The site on this target, a carrier domain-containing protein from Actinomycetes, poses a mixed chemical problem. Its mostly helical surface sets hydrophobic side chains among acidic ones, so a binder must cover oily groups without stranding charges away from water.

All structures here were computed, and each binding change reflects how a structure prediction model rated the variant's interface, not a measurement.

Target sequence: MPGTTTTDRARIVAEISAALHDVLDYDLPELTEDSRLFDELGLDSTGVFEMLMRLEESLDIEFDTDSLEMAHFASVRSLTDFIAAESGARG

Starting nanobody: QVQLVESGGGLVQPGGSLRLSCAASGRGIKFLPMNWVRQPPGKGLEWVSGINHDGSITTYADSVEGRFTIIRDNDKKMVYLQMTSLKTEDTAVYYCARTEGKRGELVYEGQGTQVTVSS

The two are predicted to dock like this:
Amino acid sequence: MPGTTTTDRARIVAEISAALHDVLDYDLPELTEDSRLFDELGLDSTGVFEMLMRLEESLDIEFDTDSLEMAHFASVRSLTDFIAAESGARG
Amino acid sequence: QVQLVESGGGLVQPGGSLRLSCAASGRGIKFLPMNWVRQPPGKGLEWVSGINHDGSITTYADSVEGRFTIIRDNDKKMVYLQMTSLKTEDTAVYYCARTEGKRGELVYEGQGTQVTVSS
């Protein structure tokens, strides 16, 4: 089975969506990969930290916070791409 | 998991200066708004100063504005409080705190550092 293909990506997207619902304090619109976390959904820097902690737990991974940048959290797609690249590099 | 350790407190005369340090370990403080809070003898916690994640915005309680400066260095995982023109009412244990949650709850976990302003 391809290890980091569509299945892994779909799980990453699902976990990002779940984390956004937990971190943000309102009823979110329908999320897509193009959803923008800061200017559309209202994520802030404290929310980024909380997203990081939740995603490490749900995906059972450890982020290198020195390599993380705010730009990685710009959209669901950009965060998914970053996580997928990290998972492939460890795998 | 961010662990915070305060230092730099001491005994100073009124009008003196001190620089408090807050060293973070673990994940660091790169994405976090950070704060100083203090507890005067026999009183509750009092917010002193705050700084956003990149240092572009700083805020101060009225009682310390113009005398205290909050500074951060994310690469070194440090937050500082530069205190000048110290007064006896500044006597307190000072804690470094992160902001958590949408409601902006302050979280402090260190032992604090004692500042005593006395002639």

Numbering is sequential along each chain and follows no antibody scheme. Every mutation was made in the binder, on the current lead, which at first was the starting design.

## Trial 1: R27L+F31L+K102F

Leucines entered the first binding loop, CDR1, and phenylalanine entered CDR3. The starting design had no reliable placement on the target, so the old residues' contacts were unknown. In complex with the target, this variant was predicted to have reduced affinity. Its placement was also uncertain, leaving the loss unexplained.

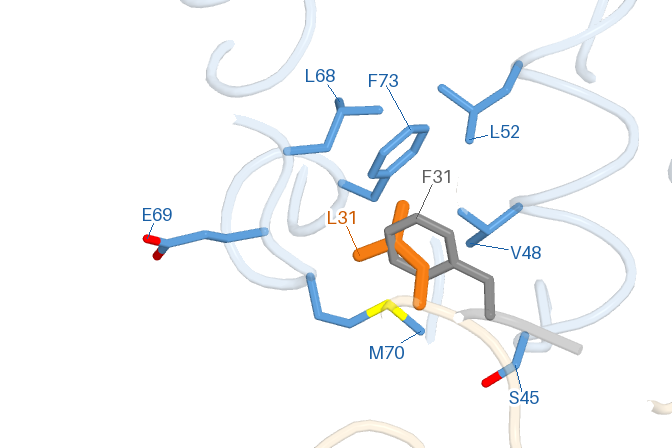
F31L near target V48, L52 and L68, with the old side chain gray, the new one orange and target residues blue. In every panel, a dashed line is a polar contact in that particular model; the description keeps to bonds found in a majority of the models.

## Trial 2: R27N+L32W+P33Q

Two amides and a bulky tryptophan replaced CDR1 residues with no known partners. Swapping them in left a weaker predicted binder, with no dependable structure to show why.

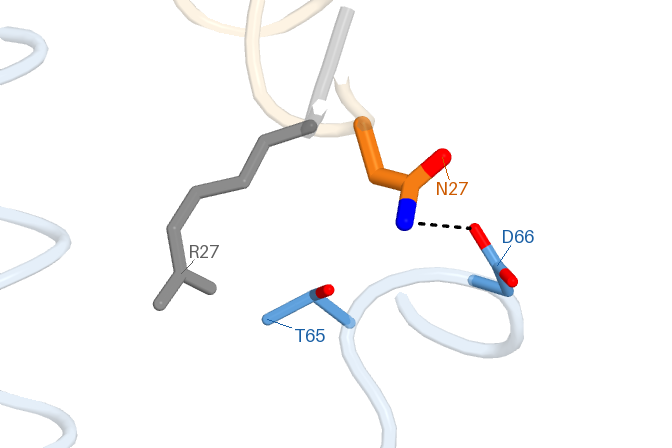
R27N near target T65 and D66, with the old binder laid onto the new pose.

## Trial 3: L32W+G101Y+K102N

The same tryptophan came with tyrosine and asparagine in CDR3, again at positions without assigned contacts. As the model saw it, this was a loss for binding. The added aromatic rings did not settle the nanobody into a clear position.

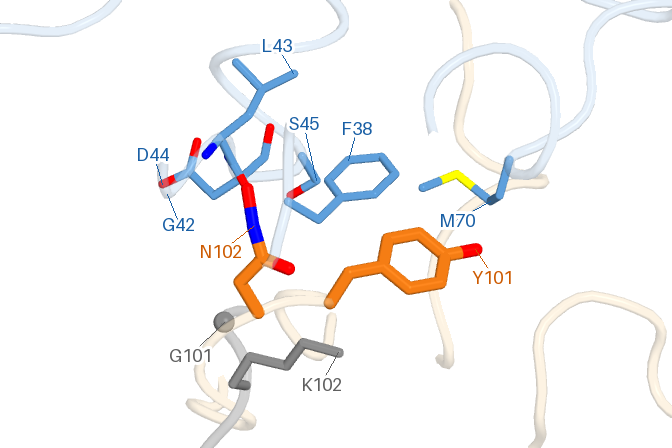
K102N and G101Y near target F38, D44 and S45, with the old binder laid onto the new pose.

## Trial 4: R27E+K30E+L32S

Two positive charges in CDR1 were reversed, and a leucine became serine. The set amounted to a predicted downgrade. Repulsion from the acidic site was plausible, but neither design offered trustworthy contacts to check.

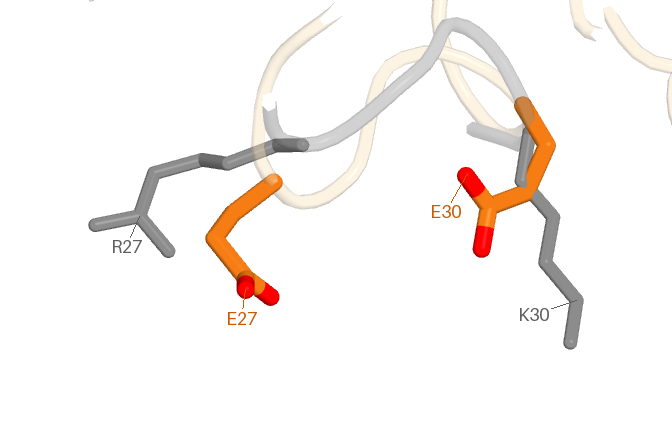
R27E and K30E, with the old binder laid onto the new pose and no target residue close enough to draw.

## Trial 5: F31Y+G101T+K102Y

Hydroxyl-bearing side chains replaced CDR1 and CDR3 residues whose partners were still unknown. The change was computed to reduce affinity. The complex remained too uncertain to interpret.

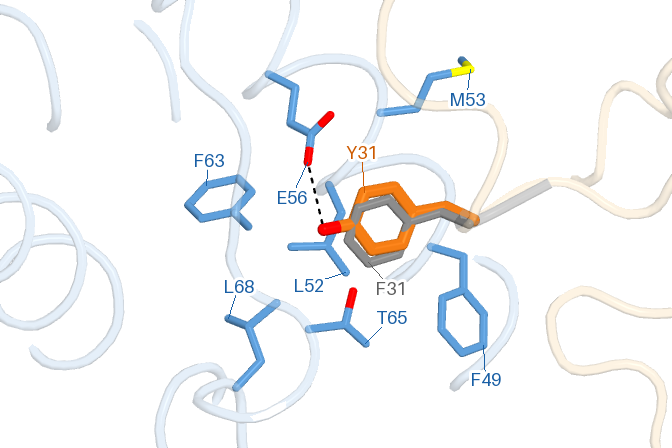
F31Y near target F49, L52 and F63, with the old binder laid onto the new pose.

## Trial 6: R27T+G28F+H53Y

In the still unplaced starting design, CDR1 traded arginine for threonine and glycine for phenylalanine, while CDR2 gained tyrosine. These swaps made a far stronger predicted binder, which became the current lead.

The complex was now well defined. Binder F28 nestled among target F49, L52, M53, E56, F63 and L68. Binder Y53 rested against target S45 and M70, while T27 only grazed target F49 and M53. Filling a largely hydrophobic pocket with a ring was a likely benefit, although no mutation was tested alone.

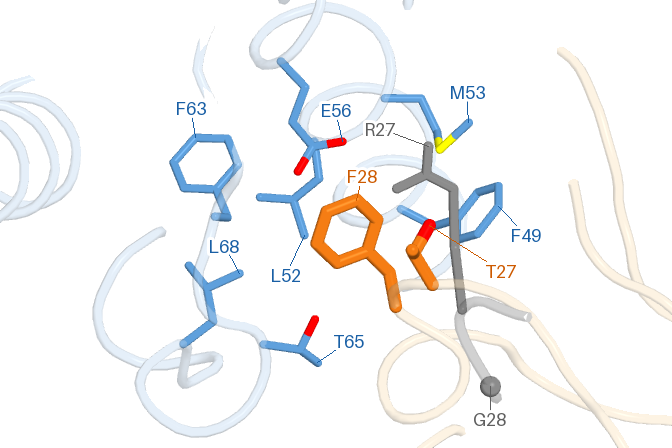
G28F and R27T near target F49, L52, M53 and F63, with the old binder laid onto the new pose.

## Trial 7: T27R+T58K+E105R

Arginine returned in place of the lightly engaged T27. Binder T58, at the end of CDR2, and E105, in CDR3, had no lasting target contacts. By the model's reckoning, this was a gain for binding, and all three mutations were carried into the current lead.

Binder R27 formed a salt bridge with target E56 and a hydrogen bond to the backbone of target F63. K58 and R105 found no steady partners, but the added positive charge may have suited the acidic target.

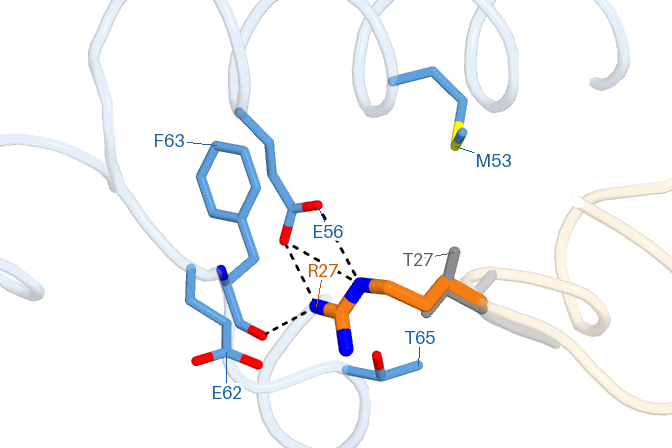
T27R near target E56, E62 and F63.

## Trial 8: K30Y+F31L+K102G

Binder K30 had lain against target T65 and L68, hydrogen bonding to their backbones. F31 had contacted target V48, L52, L68, E69 and M70, and K102 had rested on target V23, L24 and D25. The replacements counted as a large predicted downgrade.

Of K30's contacts, Y30 retained only the T65 bond. L31 preserved a backbone hydrogen bond to target S45 but packed against just V48 and F49, and G102 merely brushed target T46. Contact lost across both loops probably added up.

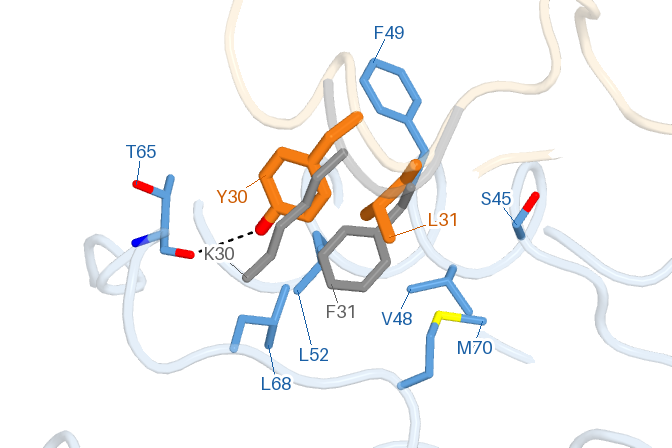
F31L and K30Y near target V48, F49, T65 and L68.

## Trial 9: F28V+K30I+P33L

Branched aliphatic residues replaced the binder's pocket-filling F28, backbone-binding K30 and P33, which had leaned on target T46. The variant's predicted affinity fell sharply. It could no longer be placed reliably, perhaps because valine underfilled the pocket and isoleucine's side chain could not donate hydrogen bonds.

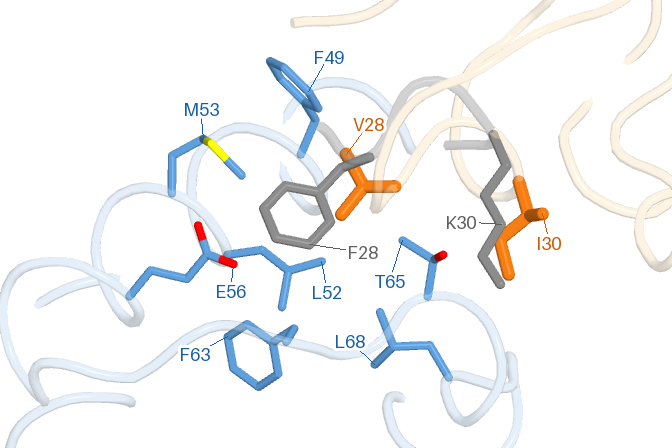
F28V and K30I near target F49, F63, T65 and L68.

## Trial 10: F28Y+P33A+E100L

The pocket ring gained a hydroxyl and P33 became alanine. Binder E100, which had skimmed target T46 and E50, became leucine. The exchange left a much weaker predicted binder.

Y28 kept the pocket contacts and added hydrogen bonds to target E56 and the F63 backbone. A33 lost the packing on target T46, and L100 scarcely reached E50. Burying a hydroxyl or losing proline's rigidity may have cost more than the new bonds repaid.

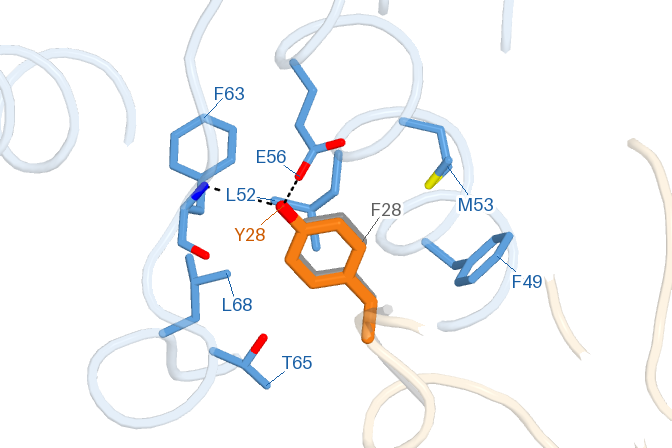
F28Y near target F49, E56 and F63.

## Trial 11: P33D+Y53H+E100D

Binder P33 and E100, both near target T46, became aspartates, and histidine replaced Y53 against target S45 and M70. In the model's view, this was a heavy loss for binding.

D33 hydrogen bonded to target S45, H53 kept tyrosine's partners and D100 stayed marginal. However, binder G101 lost its backbone hydrogen bond to target E50, and K102 left target D25. Extra negative charge beside an acidic surface may have disturbed the fit.

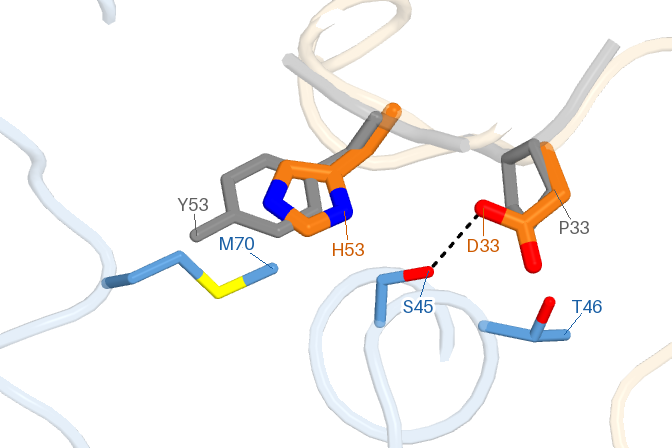
Y53H and P33D near target S45, T46 and M70.

## Trial 12: F28G+E100Q+K102R

This set removed the pocket ring, neutralized the peripheral E100 and altered the lysine lying along target V23 to D25. It came out as a major predicted downgrade.

G28 made only glancing contact with target F49. Binder R102 and K30 gained salt bridges to target D25 and E69, respectively, but these apparently could not make up for an emptied pocket.

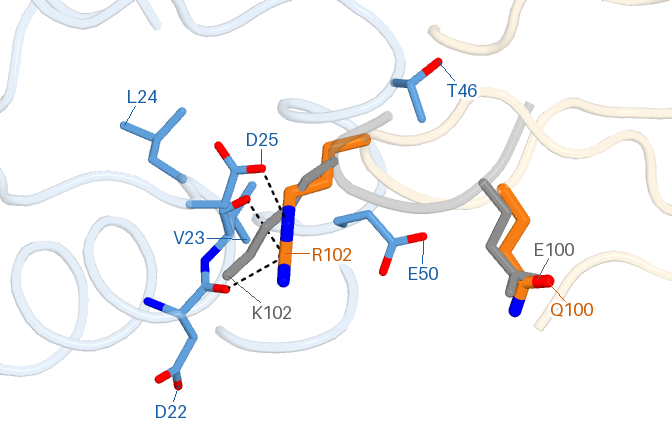
K102R and E100Q near target V23, D25 and E50.

## Trial 13: K30Q+F31Y+K102R

K102R recurred, alongside changes to K30, which had held target T65 and L68, and F31, from the patch around target V48. Modelled affinity for the target was greatly reduced.

The nanobody shifted, with R102 reaching the backbones of target V23 and G42. Q30 had no stable partner, Y31 packed only against target F49, and F28 lost target F63 and L68. The patch may have tolerated tyrosine's hydroxyl poorly, though losing lysine could also have mattered.

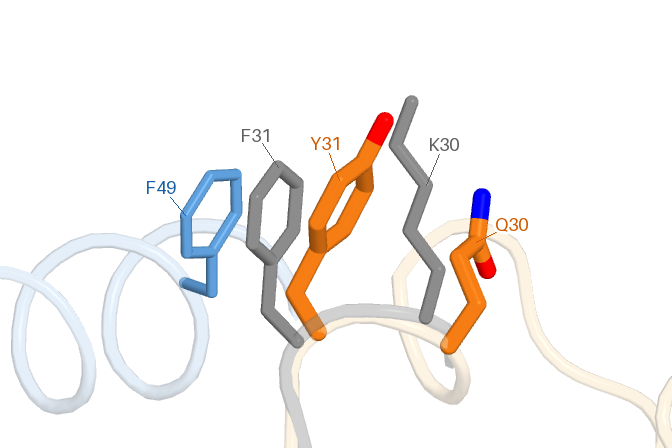
F31Y and K30Q near target F49, with the old binder laid onto the new pose.

## Trial 14: F28L+E100H+G101E

Leucine took over the pocket, histidine replaced the marginal E100, and glutamate replaced G101, whose backbone had bonded to target E50. Swapping these in gave a far weaker predicted binder.

L28 reached only target F49 and L52, and H100 remained peripheral. E101 pressed against target E50 without the hydrogen bond. Incomplete filling and neighboring like charges were both plausible causes.

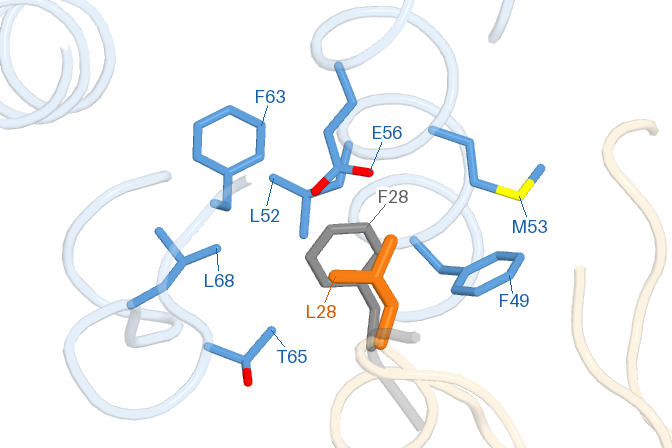
F28L near target F49, L52 and M53.

## Trial 15: K30R+P33T+G101R

Arginines replaced the hydrogen-bonding K30 and G101, and threonine replaced the proline on target T46. The model read this as a large loss for binding.

Both arginines kept those bonds, and R101 added a salt bridge to target D44. Yet T33 made only faint contact, binder T99 lost its hydrogen bond to target T46, and binder E100 approached the like-charged target E50. Accommodating a bulky residue at 101 may have strained CDR3.

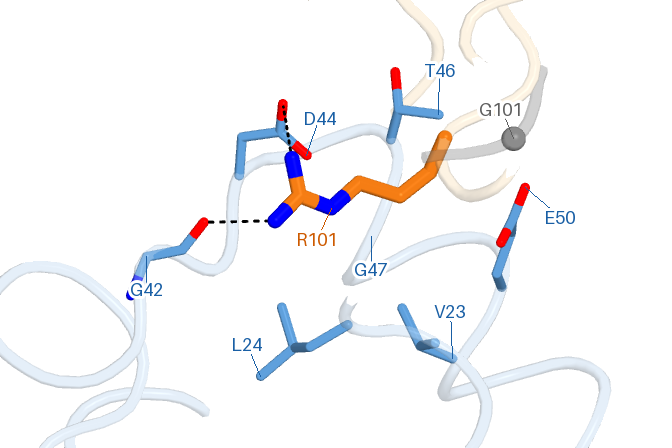
G101R near target D44, T46 and E50.

## Trial 16: K30S+Y53H+K102P

These binder positions had touched target T65 and L68, S45 and M70, and V23 to D25, respectively. The combination was a predicted downgrade.

S30 lost steady contact, H53 retained its neighbors and P102 kept only target D25. The shorter side chains probably lacked lysine's reach, while keeping both CDR1 phenylalanines may have limited the damage.

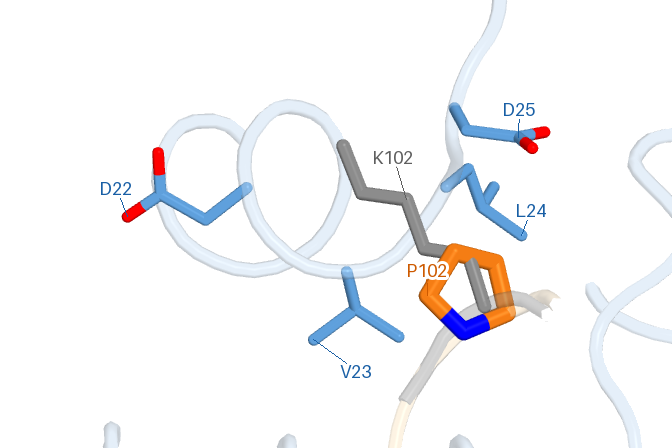
K102P near target V23, L24 and D25.

## Trial 17: F28I+F31Y+Y53R

The binder's rings in the pocket, on the target V48 patch and beside target M70 all changed together. Predicted affinity dropped steeply. No credible placement remained, so disrupted hydrophobic packing was only a likely explanation.

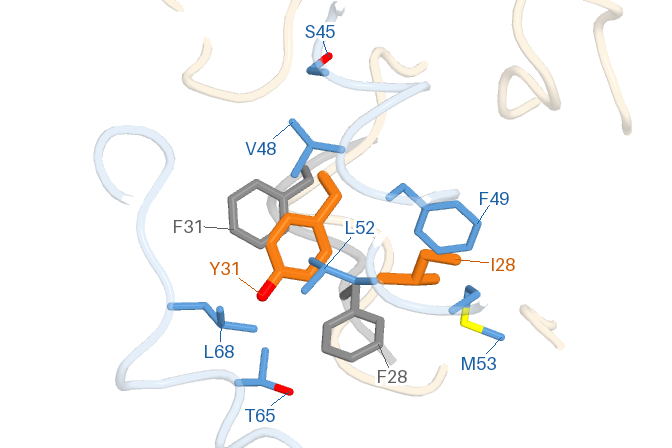
F28I and F31Y near target V48, F49 and L52, with the variant laid onto the earlier design's pose.

## What the predictions favored

The best design came from trial 7 and was predicted to bind far better than the start. It carried G28F+H53Y+T58K+E105R, with the original R27 restored.

Final sequence: QVQLVESGGGLVQPGGSLRLSCAASGRFIKFLPMNWVRQPPGKGLEWVSGINYDGSIKTYADSVEGRFTIIRDNDKKMVYLQMTSLKTEDTAVYYCARTEGKRGRLVYEGQGTQVTVSS

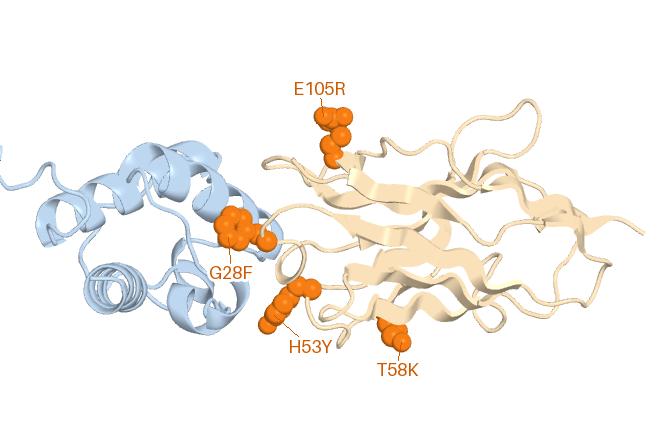
The final complex, with the target pale blue, the binder pale orange and side chains that differ from the start as orange spheres.

The predictions favored a hydrophobic center, with binder F28 in the pocket around target F49, L52 and F63, F31 on the adjoining V48 patch, and Y53 against target M70. Binder V2 and L32 also covered target F49.

Around it, they favored long, positive side chains: binder R27 for target E56, K30 for the target backbone at T65 and L68, and K102 along target V23 to D25. Compact residues suited the approach to target T46 and E50, where binder P33 packed and T99 and G101 supplied hydrogen bonds.

Because mutations came in groups, these preferences remain inferences. The predictions argued against shrinking or hydroxylating either phenylalanine, shortening the contacting lysines, replacing P33 or G101, and adding acid near the interface. Extra hydrogen bonds or salt bridges did not rescue variants that gave up this fit.